# Tuning a minibinder against a Bacteroidota Aha1-like domain

A phenylalanine on a β-strand lies at the heart of this binding site, with other hydrophobic side chains beside it and acidic loops around it. It belongs to the target, an Activator of Hsp90 ATPase homologue 1/2-like C-terminal domain-containing protein from Bacteroidota.

Target sequence: MTNNIGLTKDAGWQFGVRKTLPMKLETLWETFFSDRGLPYWNEGIDEDFSTFKEYSHIRTKWRHKDFTEDANLQIRFIPSKNKDKTTISFHVDKLKNESQREVAGKYWSKVIEDLKLLLET

Starting minibinder, 73 residues: EPTAADFAADQLIRIIARLLRKMGYEKEGDEFFETWMPLVPKIGRERIDEFEKLAKILKKEYKKYKKRQKKQQ

Structure prediction before any mutation:
Amino acid sequence: MTNNIGLTKDAGWQFGVRKTLPMKLETLWETFFSDRGLPYWNEGIDEDFSTFKEYSHIRTKWRHKDFTEDANLQIRFIPSKNKDKTTISFHVDKLKNESQREVAGKYWSKVIEDLKLLLET
Amino acid sequence: EPTAADFAADQLIRIIARLLRKMGYEKEGDEFFETWMPLVPKIGRERIDEFEKLAKILKKEYKKYKKRQKKQQ
């Protein structure tokens, strides 16, 4: 029996993953939402975003190919105090169980690593 | 080539149209979408900023609308 790690009282199974990259907010945001960045993260994303705040964050639904129902996705961009670095943060909730949490965690961790490689070139 | 500004304009147009439709202004929502979506490549920074302000206003109006609908149930 596995503990329900990552549960909150109102969100069900969830996780977050983040990475701080050595670039300004504008550079990261503008690459992420361009045709160069979109293929790295756009699969399974509901194109009708519920929230879009430029240079800050988005909220939408996302479904992994192995899921039968949508999860909630938030992507947030957090500039450092000196603005020379930016943290990109992925938060997913409404996952149905620990197995989905692990699948989603591995998925978004890979997206971050692939984006890091794109952005370093 | 699609830019982050084009993406922002696209999303803000979708949000505005959807909020209008959900508040019962379906014709106005459809007209807004049909007017602005084809112009996304030509929408400048000033217009994007205006759409962000409009979306914020409509979100507040939608909260009021939902409150009224709940009372009329």
């Amino acid at each position: 029996m596995t503990n329900n790690i990552g549960l909150t009282k109102d969100a069900g199974w969830q996780f977050g993953v983040r990475k701080t990259l050595p670039m300004k907010l504008e550079t990261l945001w503008e690459t992420f939402f361009s045709d160069r960045g979109l293929p790295y993260w756009n699969e399974g994303i509901d194109e009708d975003f519920s929230t879009f705040k430029e240079y800050s964050h988005i909220r939408t639904k996302w479904r992994h190919k192995d899921f039968t129902e949508d999860a909630n996705l938030q992507i947030r961009f957090i500039p450092s105090k000196n603005k020379d670095k930016t943290t990109i943060s992925f938060h997913v909730d409404k996952l149905k169980n620990e197995s989905q949490r692990e699948v989603a965690g591995k998925y978004w961790s890979k997206v971050i690593e692939d984006l890091k490689l794109l952005l370093e070139t | 080539e699609p830019t982050a500004a084009d993406f922002a304009a696209d999303q803000l147009i979708r949000i505005i149209a959807r909020l209008l439709r959900k508040m019962g202004y379906e014709k106005e929502g459809d007209e807004f979408f049909e007017t602005w979506m084809p112009l996304v490549p030509k929408i400048g920074r000033e217009r994007i900023d205006e759409f962000e302000k409009l979306a914020k206003i409509l979100k507040k109006e939608y909260k009021k609308y939902k409150k009224r609908q709940k009372k009329q149930q």

The binder begins with helix 1 lying across that residue, target Phe52, and helix 3 running past target Glu54. All structures and binding outcomes here come from computation, and none has been measured. Each round mutates the best design so far, and its mutations carry forward only where stated.

## Round 1: Phe7→Tyr/Ala8→Ile/Lys59→Gly

In binder helix 1, Phe7 nestles among target Phe33, Leu38, Phe49 and Phe52, and Ala8 rests on target Phe52. Lys59, in helix 3, only grazes target Ser50 and Thr51. The calculation strongly disfavors the combination and finds no reliable binding pose. A buried hydroxyl, crowding at position 8 or a helix loosened by glycine could each be responsible.

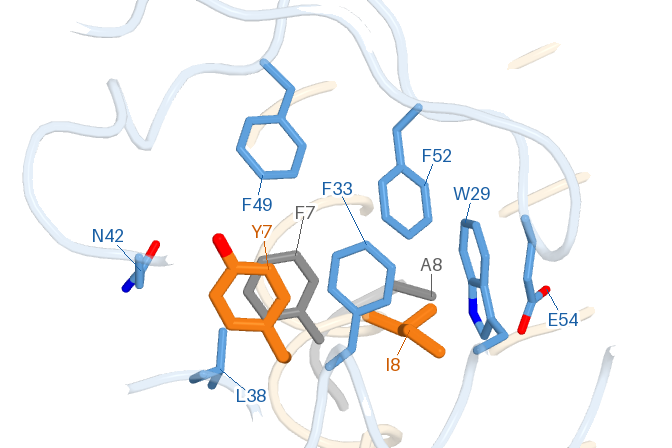
Phe7→Tyr/Ala8→Ile, with old side chains in gray, new ones in orange, and target residues including Phe33, Leu38, Phe49 and Phe52 in blue. Here and below, any dashes link polar atoms that lie close in one sampled model; some don't hold up in repeat predictions, and the text doesn't count them.

## Round 2: Ala4→Ile

Ala4, near the start of binder helix 1, sits against target Glu30 and Phe33. Isoleucine here is predicted to impair binding. It touches the same residues, but binder Arg14 loses its salt bridge to target Glu47, while contacts form with target Ser50 and Thr51. These distant changes suggest that the larger side chain shifts the whole binder.

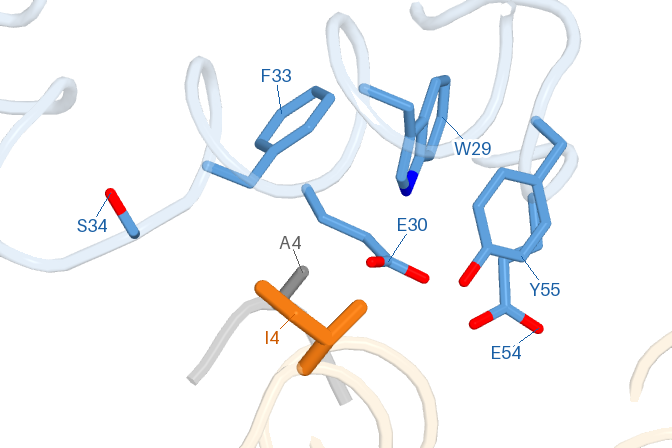
Ala4→Ile beside target Trp29, Glu30, Phe33 and Ser34.

## Round 3: Ala8→Ser

The methyl group of binder Ala8 lies against target Phe52. Serine is strongly disfavored by the calculation, and the binder has no well-defined placement. Since serine adds little bulk, the likely costs are a hydroxyl in a nonpolar contact and a weaker tendency to form helix.

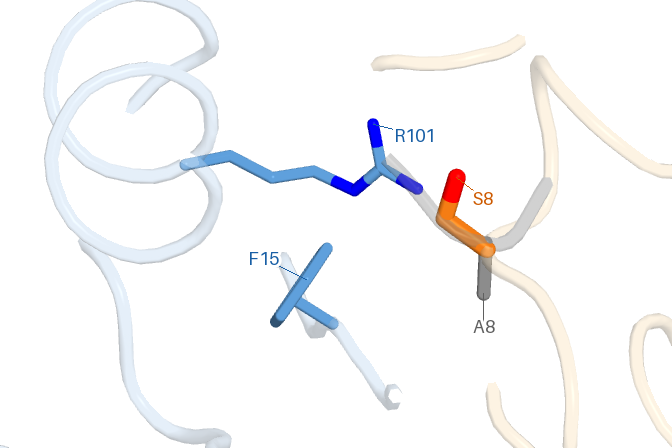
Ala8→Ser, with the earlier binder overlaid on the new pose and target Phe15 and Arg101 drawn.

## Round 4: Pro2→Arg

Pro2, in the binder's N-terminal loop, leans on target Asp35. This mutation is predicted to improve binding and is carried forward. Arg2 keeps the contact and adds hydrogen bonds from its own backbone to Asp35, including to that residue's backbone. Proline has no amide hydrogen and restricts the chain, so the gain may owe more to removing proline than to adding a charge.

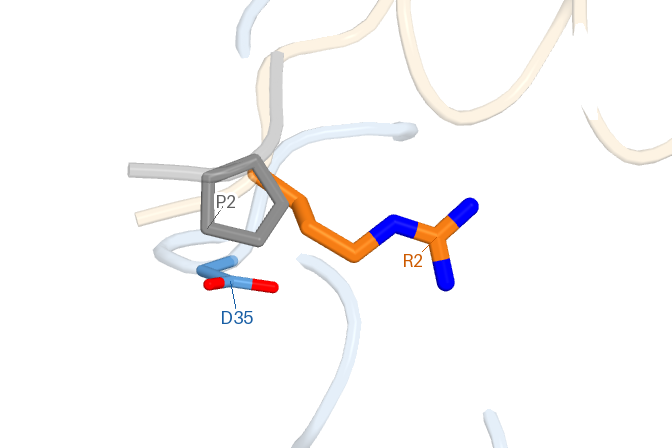
Pro2→Arg next to target Asp35.

## Round 5: Lys56→Asp

Lys56, in binder helix 3, has no lasting contact with the target. The calculation favors the charge reversal, which joins the best design so far. Asp56 forms a salt bridge with target Lys53, plausibly turning a repulsion into an attraction. Binder Glu1 also settles against target Asp35, with their charges no longer close.

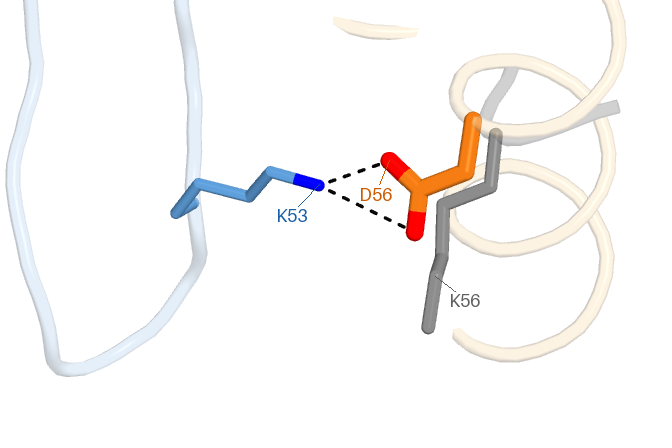
Lys56→Asp with target Lys53.

## Round 6: Ala4→Val

Binder Ala4 still faces Glu30 and Phe33 on a target helix. Valine is predicted to impair binding severely. It also reaches target Ser34, but binder Glu1 leaves target Asp35, Arg2 loses its backbone-to-backbone bond there, and Arg14 loses its salt bridge to target Glu47. As with isoleucine, a branched side chain seems to push the binder out of position.

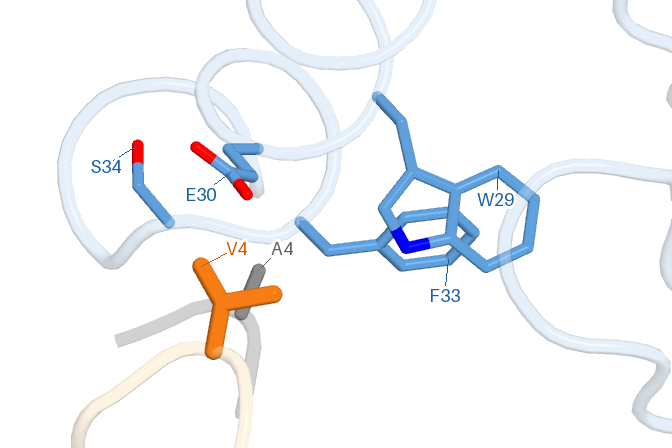
Ala4→Val beside target Trp29, Glu30, Phe33 and Ser34.

## Round 7: Phe7→Trp

Binder Phe7 occupies the pocket formed by target Phe33, Leu38, Phe49 and Phe52. Tryptophan is disfavored by the calculation. It reaches target Trp41 but gives up Phe52, while binder Ala4 parts from target Phe33 and binder Arg2 loses its bond to the target Asp35 backbone. The larger ring probably fits only by displacing this end of the helix.

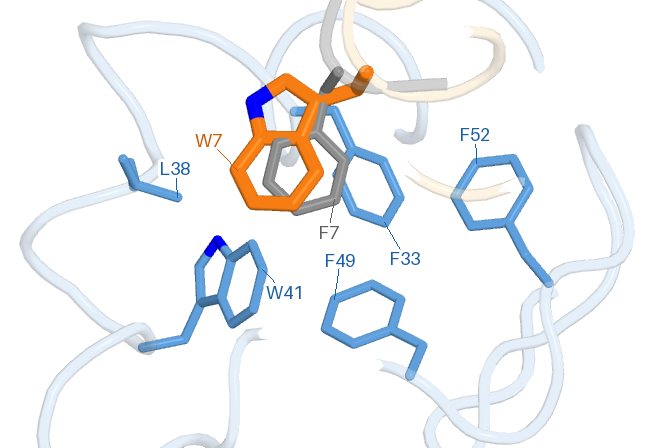
Phe7→Trp among target Phe33, Leu38, Trp41, Phe49 and Phe52.

## Round 8: Gln11→Asp

Gln11, in binder helix 1, hydrogen-bonds to the backbone of target Glu47 and Phe49 and lies against Phe49 and Phe52. Aspartate is predicted to impair binding greatly, and no dependable pose emerges. It is shorter, lacks glutamine's hydrogen-bond donor and brings negative charge to an acidic loop, all of which could contribute.

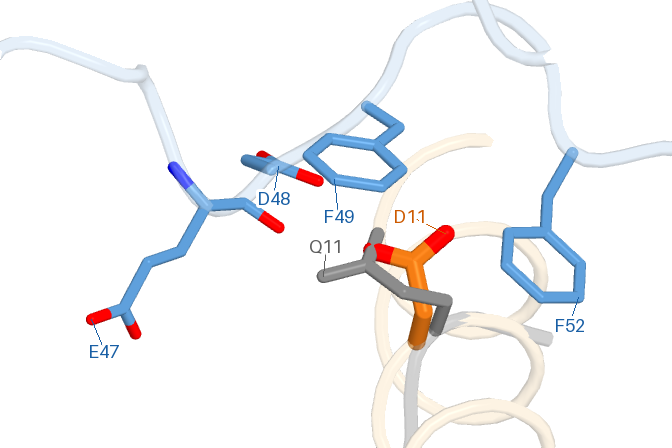
Gln11→Asp with target Glu47, Asp48, Phe49 and Phe52.

## Round 9: Glu1→His/Leu12→His/Ala55→Val

The binder's terminal Glu1 touches target Asp35, Leu12 in helix 1 touches target Phe52, and Ala55 in helix 3 has no regular target partner. Together the mutations are favored by the calculation, and all three are kept.

His1 only brushes target Asp35, His12 stays on target Phe52, and Val55 remains without a partner. Binder Glu52 gains a hydrogen bond to the backbone of target Glu54, while binder Ile15 leaves target Phe52. Removing an acid near Asp35 may help, as may a small adjustment of helix 3, but no single mutation can be credited.

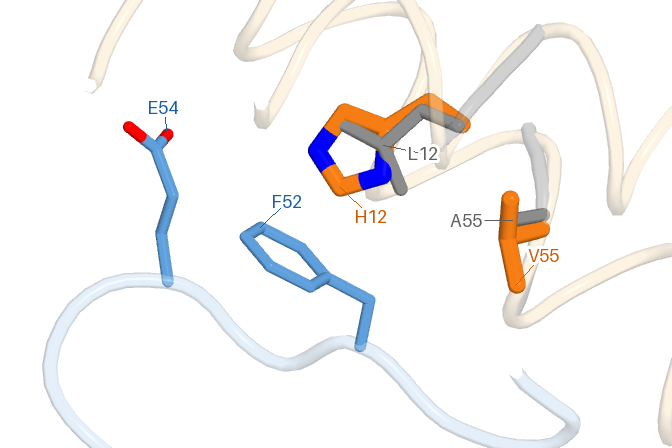
Leu12→His/Ala55→Val with target Phe52 and Glu54.

## Round 10: Arg14→Pro/Asp49→Glu/Lys59→Leu

Arg14, in binder helix 1, forms salt bridges with target Glu47 and Asp48. In helix 3, Asp49 sits near the like charge of target Glu54, and Lys59 now hydrogen-bonds to target Thr51 and the Ser50 backbone. The calculation heavily disfavors this set and cannot place the binder with any certainty. Proline is a natural suspect, since it removes the charge and tends to break helices, though losing the lysine's bonds may also matter.

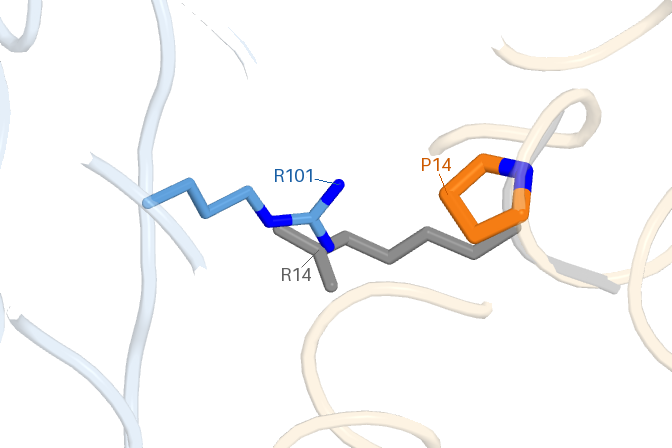
Arg14→Pro, with the earlier binder superimposed on the new pose and target Arg101 drawn.

## Round 11: Glu52→His

Binder Glu52, in helix 3, rests against target Lys53 and bonds to the backbone of target Glu54, despite that residue's negative charge. Histidine is predicted to impair binding. It loses the hydrogen bond and hardly reaches Lys53, suggesting that glutamate's contacts outweigh the repulsion.

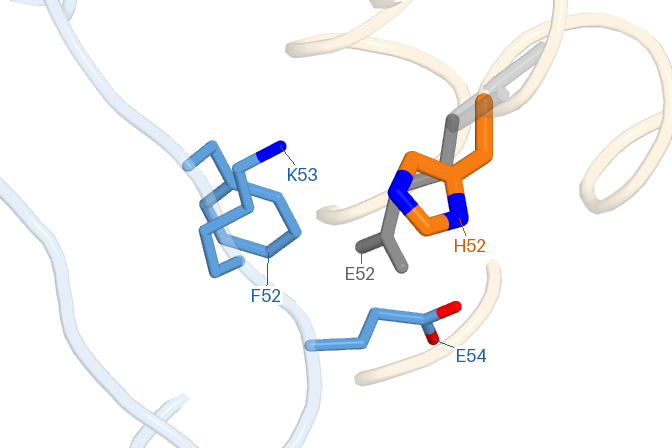
Glu52→His on the binder, near target Phe52, Lys53 and Glu54.

## Round 12: Ala5→Lys

Ala5 lies in binder helix 1 and makes no persistent target contact. Predicted binding is essentially unchanged with lysine, so alanine stays. Lys5 finds no partner either, probably because it points away from the interface.

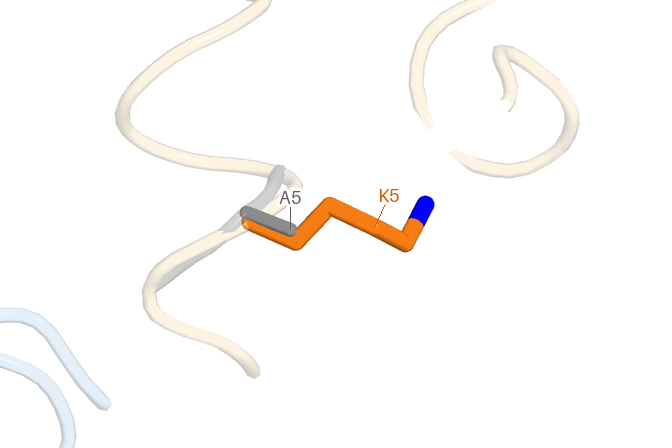
Ala5→Lys, with no target residue near enough to draw.

## Round 13: Phe7→Met/Ile15→Met/Arg18→Lys

Along binder helix 1, Phe7 fills the hydrophobic pocket, Ile15 now touches target Thr51, and Arg18 bonds to the backbone of target Phe49. The calculation disfavors the trio. Met7 misses target Leu38, Met15 moves to target Ser50, and Lys18 holds no stable contact. Binder Glu52 also comes away from target Lys53. A less completely filled pocket and the lost hydrogen bond are both plausible causes.

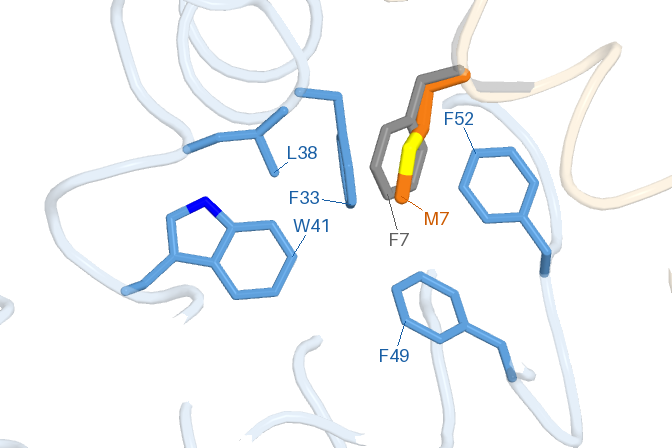
Phe7→Met among target Phe33, Leu38, Trp41, Phe49 and Phe52.

## Round 14: Ala8→Ile/Ile48→Arg/Glu52→Tyr

Binder Ala8 now touches target Phe52 and Glu54. In helix 3, Ile48 skims target Glu54, and Glu52 engages target Lys53 and Glu54. These mutations are predicted to impair binding sharply, leaving no trustworthy pose. Ala8→Ile also appears in round 1, which hints at crowding, but it is not tested alone, and round 11 suggests that replacing binder Glu52 has its own cost.

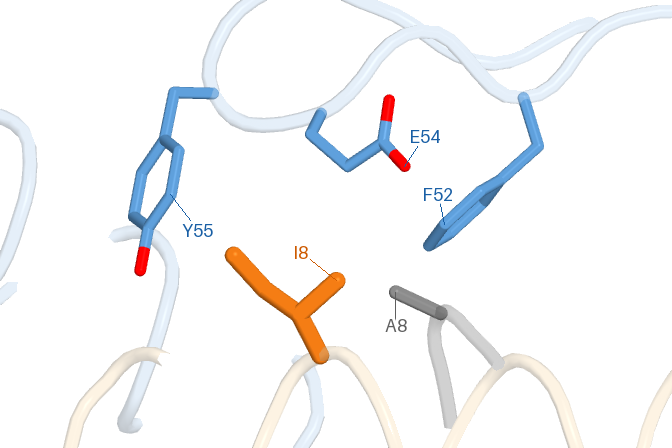
Ala8→Ile with target Phe52, Glu54 and Tyr55.

## Round 15: Gln11→His

Binder Gln11 bonds to the target backbone at Glu47 and Phe49 while touching Phe49 and Phe52. The calculation strongly disfavors histidine. The ring keeps both phenylalanine contacts but makes neither hydrogen bond. Binder Arg14 and Arg18 also lose contacts with target residues 47 to 49, although binder Ile15 now meets Asp48. Taken with the aspartate result, this suggests that the position needs the reach and bonding geometry of glutamine's amide.

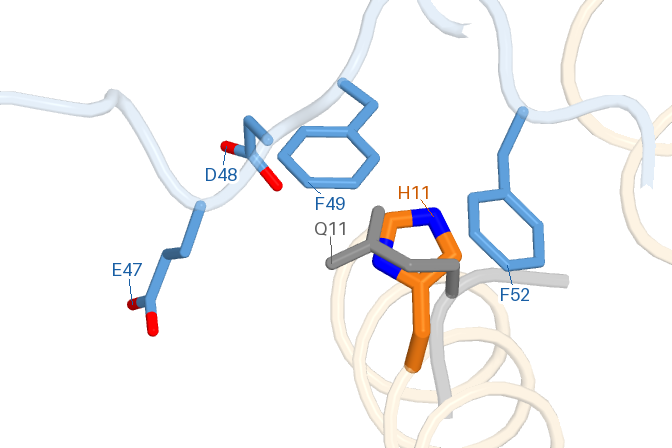
Gln11→His with target Glu47, Asp48, Phe49 and Phe52.

## Round 16: Phe7→Asp

Binder Phe7 is surrounded by target Leu38 and the pocket's phenylalanines. Aspartate is predicted to impair binding drastically, and the model settles on no clear complex. A short, charged side chain would probably leave the pocket unfilled and be costly to bury.

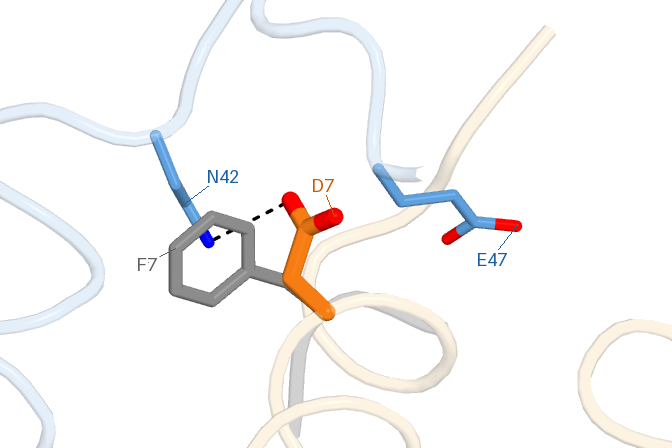
Phe7→Asp, with the earlier binder overlaid on the new pose and target Asn42 and Glu47 drawn.

## Round 17: Ala8→Val/Arg18→Lys/Asp56→Lys

Binder Ala8 touches target Phe52 and Glu54, Arg18 bonds to the target Phe49 backbone, and Asp56 pairs with target Lys53. The combination is strongly disfavored by the calculation.

Val8 keeps the same neighbors, Lys18 trades the backbone bond for a salt bridge with target Asp48, and Lys56 has no partner. Elsewhere, binder Gln11 loses its bond to target Phe49, Arg14 its bridge to target Asp48, and Glu52 its contact with target Lys53. Undoing round 5 probably explains part of the loss, and the other mutations may unsettle helix 1.

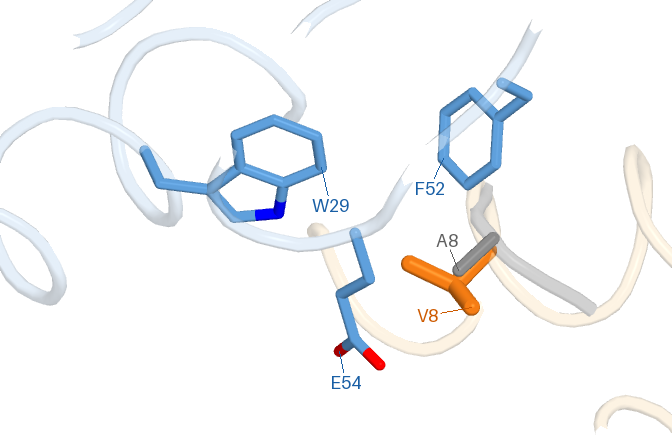
Ala8→Val with target Trp29, Phe52 and Glu54.

## The final design

The best design overall comes from round 9 and carries Glu1→His/Pro2→Arg/Leu12→His/Ala55→Val/Lys56→Asp. It is predicted to bind far better than the starting design, through a confidently modelled interface.

Final sequence: HRTAADFAADQHIRIIARLLRKMGYEKEGDEFFETWMPLVPKIGRERIDEFEKLVDILKKEYKKYKKRQKKQQ

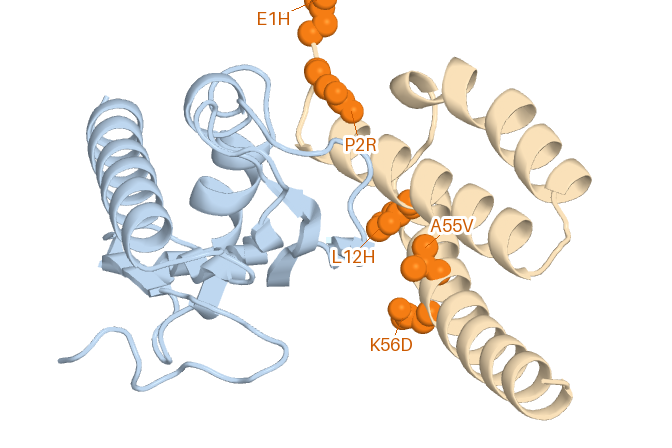
The final complex, with the target in pale blue, the binder in pale orange and side chains that differ from the start as orange spheres.

## What this target wants from a binder

The predictions favor a helix fitted closely against target Phe52 and the adjoining pocket. At binder position 7, phenylalanine is preferred over tryptophan and, by a wide margin, aspartate. Tyrosine and methionine appear only in disfavored combinations. Binder positions 4 and 8 favor alanine, apparently because both are tight and position 8 also needs to be nonpolar.

Around this core, the predictions favor hydrogen bonds to the target backbone, most clearly from binder Gln11, and also from Glu52 and the main chain of Arg2. Complementary charge is favored where binder Asp56 meets target Lys53. Binder Arg14 pairs with target Glu47 and Asp48, and Arg18 and Lys59 add further bonds to the target backbone, though none of these three is tested alone.

The calculations argue against branched side chains at the two close-fitting alanines, negative charge in the hydrophobic pocket or at position 11, and replacements that keep the packing but give up the hydrogen bonds to the target backbone.